# Substitutions in a minibinder facing an FMN-binding protein

A tryptophan sits on one strand of an FMN-binding protein from Thalassolituus, offering a broad aromatic ring to anything that docks there. That protein, possibly represented here by a single domain, is the target of a helical minibinder of 79 residues. Every structure and binding outcome below comes from computation, with nothing measured in a laboratory.

Target sequence: MSSNVKTLWLQAEQKQEAQRVANIELRQARIKYWQAGDTCLWILSDIGKERPITFAVVTRAQKIERMEVMVFREARGDEIRLPAYTAQFVDQTLTDDGELSRHVDGISGATYSVRTMKRIARLALLLDRWITPNNASTVVGAE

Starting binder: MSARERLYRAIERVLRRRFPGRLRRIRRRMRRIRERYGEEGDQEFFAELADLISEEFGPEIAIAVFYTAVREVVQEEQQ

The tryptophan is W34. The target's strands also present hydrophobic L41, I43, M70 and V71 and charged K32, R66 and E68, with R73 in a loop and R81 in a helix. The starting binder meets this surface mainly through its third and fourth helices, with a few contacts from the first helix and a loop. Each step is made on, and compared with, the best design so far, called the reference.

## I63->V

What happens when an isoleucine in the binder's fourth helix loses one carbon? I63->V comes out behind in the prediction. I63 rests against target L41, whereas valine touches W34 instead, and binder D42, A47 and P59 each lose a contact. The shorter side chain probably cannot reach L41 without disturbing the fit elsewhere, so isoleucine stays.

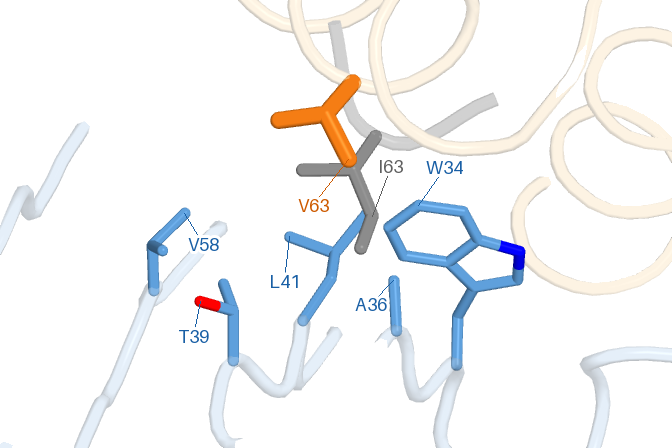
Binder I63->V, with the old side chain in gray, the new one in orange and target residues including W34 and L41 in blue. Dashes in these pictures mark polar contacts in a single prediction; a bond that most other predictions lack is treated as absent in the text.

## L7->F/S54->K

How does the binder fare with phenylalanine in its first helix and lysine in its third? L7->F/S54->K is expected to be a much weaker binder. In the reference, L7 lies against target M70 and S54 just grazes target N4 and W34. The variant cannot be placed reliably, so its contacts offer no explanation, and either substitution or both could be responsible.

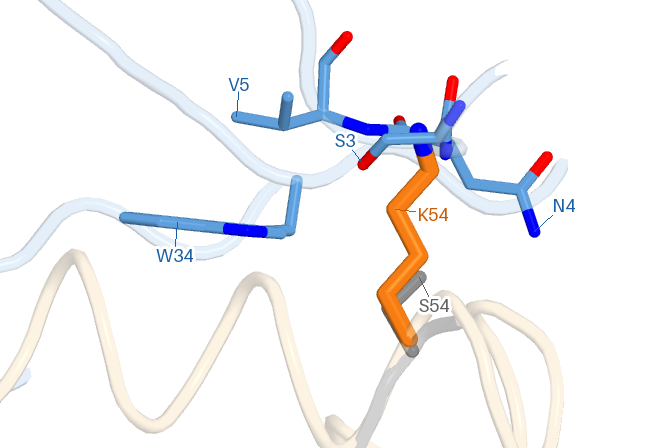
Binder S54->K near target S3, N4, V5 and W34, with the variant laid onto the earlier design's pose.

## D51->I

Can a hydrophobic residue replace an aspartate in the third helix? D51->I is predicted to impair binding. D51 touches target V5 and forms a salt bridge with target K32, and isoleucine keeps only the V5 contact. Target W34 also changes partners, leaving binder A47 and A50 for S54 and P59. Losing the charge pair is a likely cost, and the substitution is dropped.

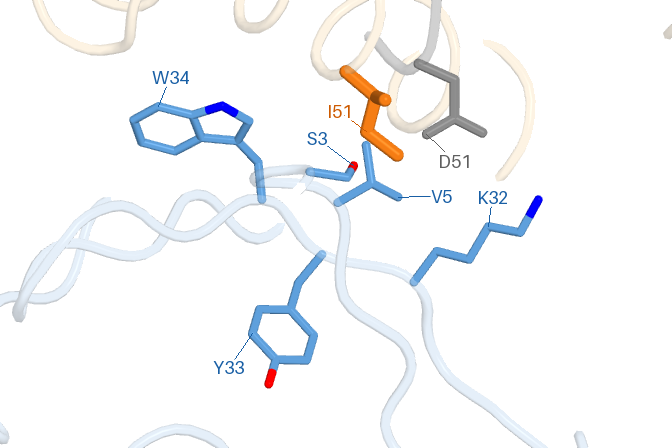
Binder D51->I with target V5, K32 and W34.

## R4->Y

What does trading arginine for tyrosine do in the first helix? R4->Y is expected to reduce affinity. Binder R4 sits near the like charge of target R73, so removing it might seem helpful. Yet tyrosine finds no lasting partner, and the binder shifts: its D42 loses the salt bridge to R73, and both D42 and F46 leave target V71. New contacts around target S3, V5 and K32 apparently do not compensate.

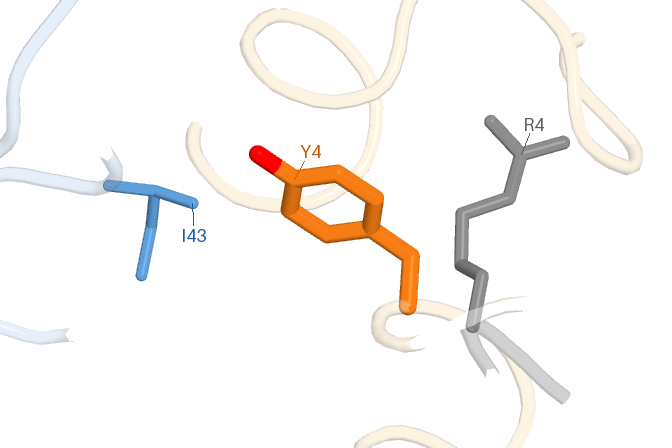
Binder R4->Y and target I43, with the old binder laid onto the new pose.

## F46->Q

Is glutamine a workable substitute for phenylalanine in the third helix? F46->Q is predicted to impair binding severely. The ring of F46 nestles among target I43, M70 and V71, and with glutamine no dependable docking emerges. A flexible, polar amide is presumably a poor match for this hydrophobic patch.

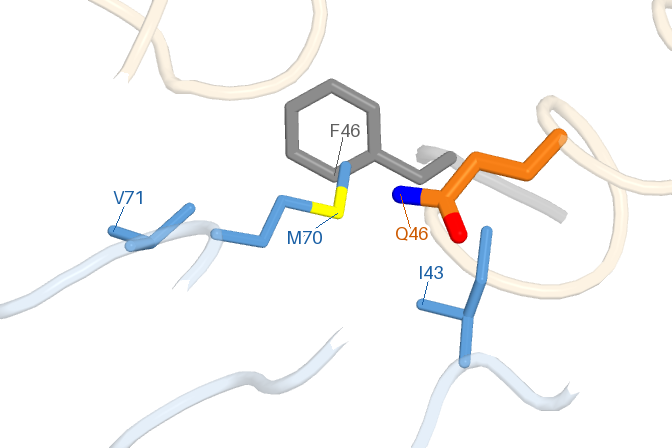
Binder F46->Q with target I43, M70 and V71.

## Q43->W

What if the third helix carries tryptophan at position 43? Q43->W comes out far behind in the prediction. Binder Q43 lies along target I43 and L44 and hydrogen-bonds to the backbone of I43. Tryptophan keeps that bond and reaches target V5, K32 and Y33, but the binder moves, and its D42 and F46 lose target V71. The bulky ring seems to win its contacts at the expense of the overall fit.

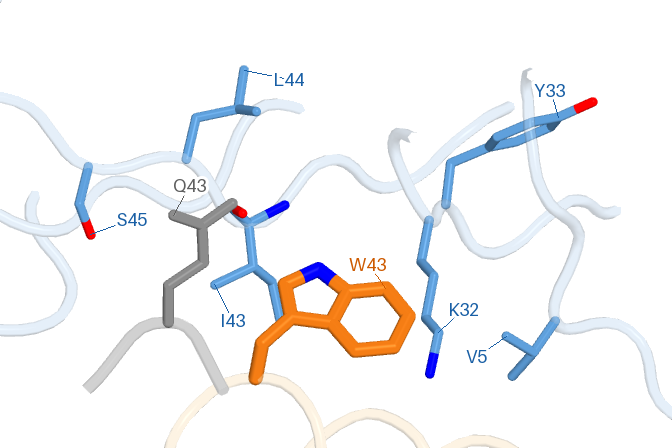
Binder Q43->W with target V5, K32, Y33, I43 and L44.

## Q43->I

And isoleucine at the same position? Q43->I leaves predicted binding essentially unchanged. It gives up the hydrogen bond and the contacts with target I43 and L44, and touches target S45. Elsewhere, binder I63 gains target T39 and Q78 gains P83. The hydrogen bond thus appears dispensable, which suggests that size is the trouble with tryptophan. The reference keeps Q43.

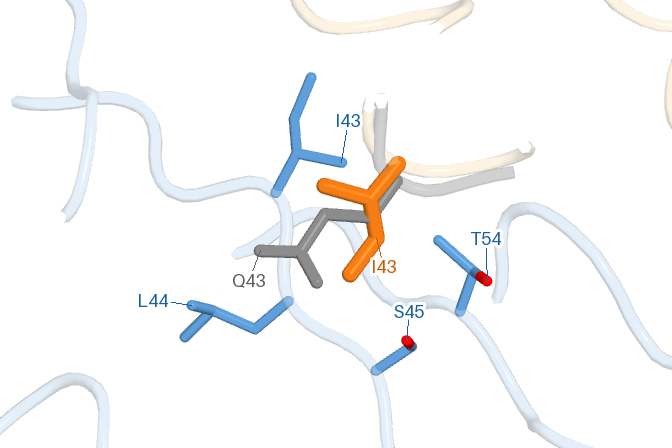
Binder Q43->I with target I43, L44, S45 and T54.

## L7->F

What does phenylalanine at position 7 do alone? L7->F is expected to be a weaker binder. Like leucine, it rests on target M70. Binder A3 and D42 gain contacts with target V71 and T54 respectively, while P59 loses target Q35, changes that do not clearly explain the result. The penalty is smaller than for L7->F/S54->K, suggesting that lysine adds to the harm in that pair.

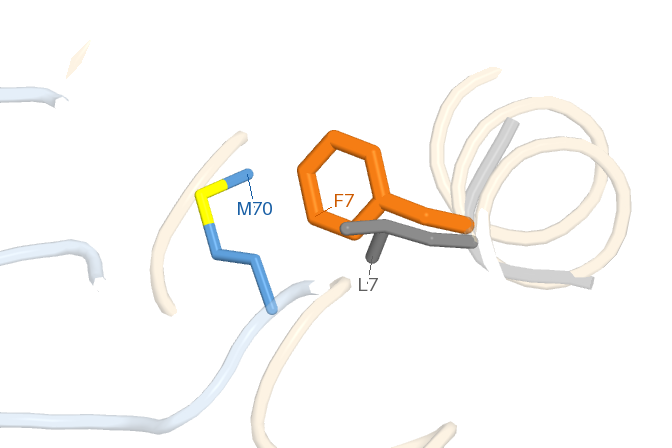
Binder L7->F with target M70.

## D51->P

How does proline compare with aspartate at position 51? D51->P is expected to reduce affinity. The contact with target V5 survives and the salt bridge to K32 disappears, while binder F46 loses target V71 and A47 loses W34. Proline can distort a helix, but isoleucine also falls behind here, so the missing negative charge is the simplest shared explanation.

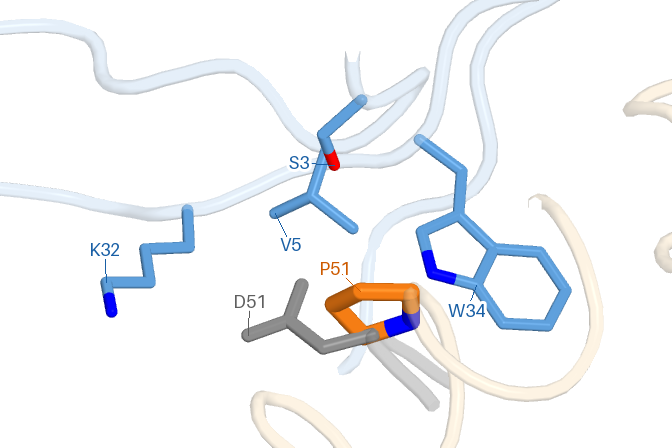
Binder D51->P with target S3, V5, K32 and W34.

## P59->A

What follows when alanine replaces the proline at the start of the fourth helix? P59->A is expected to be a much stronger binder. Proline touches target N4, Q35 and A36, and alanine retains N4 and Q35 without adding a partner. The contacts therefore do not account for the gain, though removing the rigid ring may let the helix settle more comfortably. This design becomes the reference.

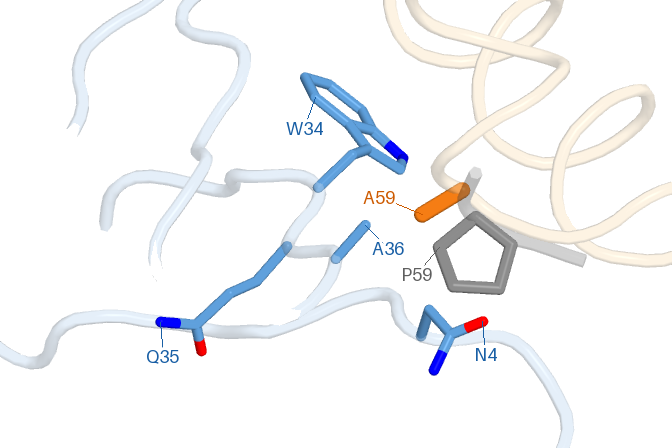
Binder P59->A with target N4, W34, Q35 and A36.

## S54->L

Does leucine suit position 54 in the third helix? S54->L is predicted to impair binding greatly. Serine only skims target S3, N4 and W34, while leucine presses against W34. Farther off, binder E39 loses its salt bridge with target R73 and Q43 loses target L44. A bulky side chain here may pry the other end of the helix away, so serine stays.

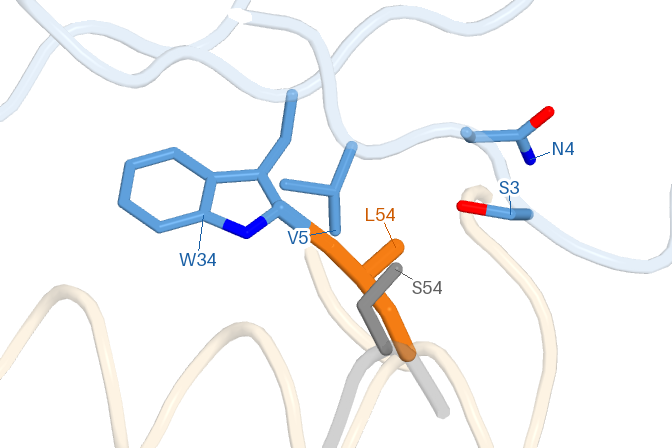
Binder S54->L with target S3, N4, V5 and W34.

## Q43->E/S54->D

What about two acidic residues in the third helix? Q43->E/S54->D comes out level with the reference in the prediction. Glutamate still touches target I43 but loses the backbone hydrogen bond and the contacts with L44 and S45. Aspartate meets target W34, and binder E39 again loses its salt bridge to R73. Since leucine shares both features, neither alone explains its large penalty. Aspartate may fit because it is more compact and polar, although the paired substitutions could offset each other. Neither is kept.

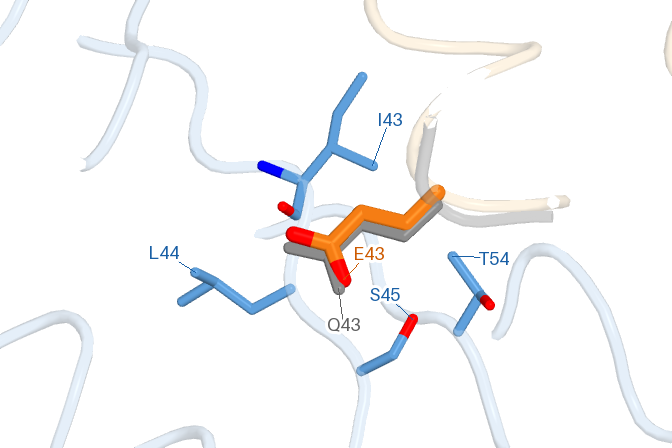
Binder Q43->E with target I43, L44, S45 and T54.

## F46->Y

How much difference does a hydroxyl on the ring at position 46 make? F46->Y is expected to reduce affinity sharply. Tyrosine meets the same target residues, I43, M70 and V71, but binder D42 loses V71 and E39 loses its salt bridge with R73. Together with the glutamine result, this suggests that the patch accommodates polar groups poorly, even on a ring of nearly the same shape.

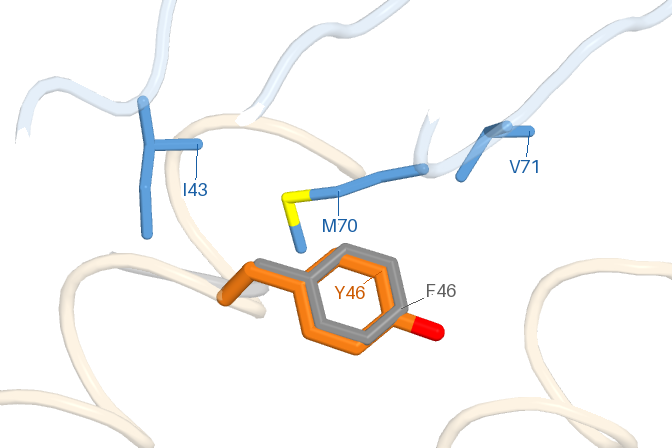
Binder F46->Y with target I43, M70 and V71.

## A3->Q

What comes of lengthening position 3 in the first helix to glutamine? A3->Q is predicted to improve binding. Alanine hardly reaches target V71 and F72, whereas glutamine hydrogen-bonds to the backbone of F72. Binder E60 also gains target A36, though R71 moves near the like charge of target R66. The longer reach to an available backbone group plausibly supplies the benefit, and Q3 joins the reference.

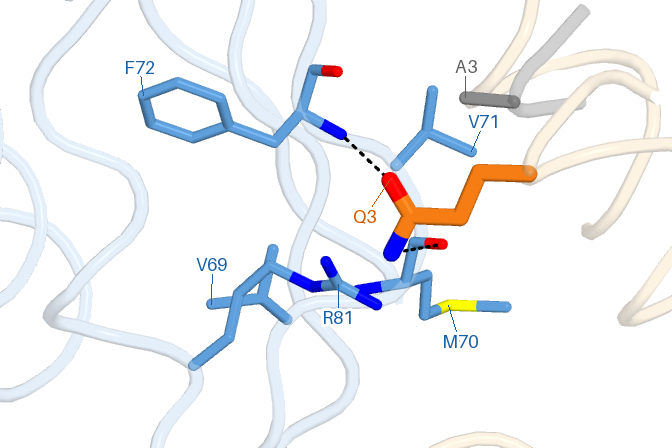
Binder A3->Q with target M70, V71 and F72.

## Y67->L/V74->L

How does a pair of leucines in the fourth helix perform? Y67->L/V74->L is expected to enhance affinity. Y67 touches and hydrogen-bonds to target R66. L67 keeps that contact, now with a backbone hydrogen bond, and adds hydrophobic target V58. V74 touches target P83, and the longer L74 reaches R81 as well. Binder I63 loses target T39 and F66 loses L41. Better nonpolar packing is a reasonable inference, but neither leucine can be credited alone. Both are carried forward.

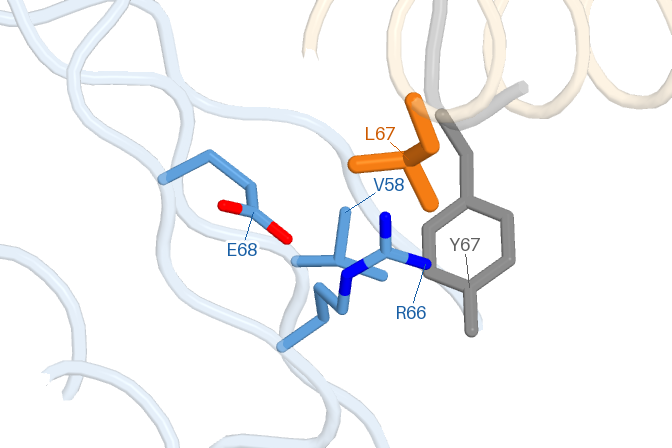
Binder Y67->L with target V58, R66 and E68.

## Q3->L/L7->Q

What if glutamine and leucine trade places in the first helix? Q3->L/L7->Q is predicted to bind about as well as the reference. There, Q3 hydrogen-bonds to the backbone of target M70 and F72, while L3 instead lies against M70, V71 and R81. Q7 retains leucine's contact with M70 and adds hydrogen bonds to the backbone of V69 and M70. The two positions appear to exchange roles. Elsewhere, binder E39 regains its salt bridge with target R73, while R71 loses its own with E68. The reference stands.

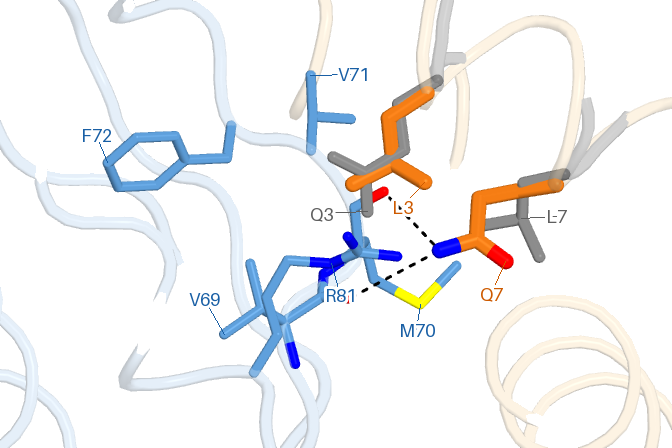
Binder Q3->L/L7->Q with target V69, M70, V71, F72 and R81.

## What this target wants from a binder

The best design carries A3->Q/P59->A/Y67->L/V74->L. It comes out far ahead of the starting binder in the prediction, with a confidently modelled interface.

Final binder: MSQRERLYRAIERVLRRRFPGRLRRIRRRMRRIRERYGEEGDQEFFAELADLISEEFGAEIAIAVFLTAVREVLQEEQQ

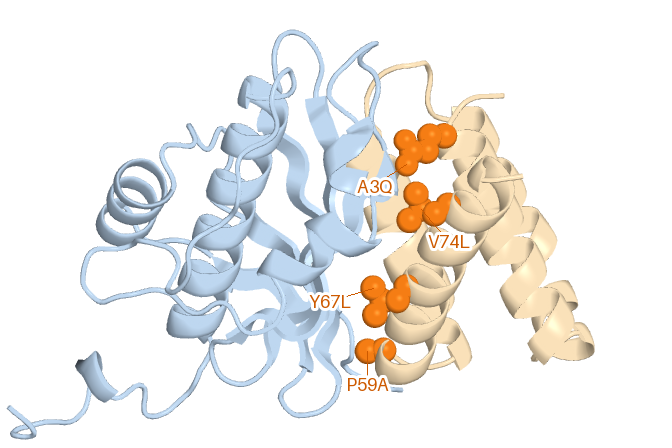
The final complex, with the target in pale blue, the binder in pale orange and side chains that differ from the start as orange spheres.

The predictions favor a closely fitted hydrophobic center: phenylalanine at binder position 46 against target I43, M70 and V71, and isoleucine at 63 against L41. Leucines at 67 and 74, tested only together, extend the packing to target V58, R81 and P83. Near target W34, they favor alanine over proline at 59 and a small polar residue at 54.

At the edges, they favor aspartate at binder position 51, opposite target K32, and a glutamine reaching the target backbone around M70 and F72, from position 3 or, with leucine at 3, from position 7. Arginine at 4 does better than tyrosine despite the nearby like charge. Position 43 tolerates several medium-sized side chains. The choices to avoid in these models are polar groups at 46, valine at 63, loss of the acid at 51, and extra bulk such as phenylalanine at 7, tryptophan at 43 or leucine at 54.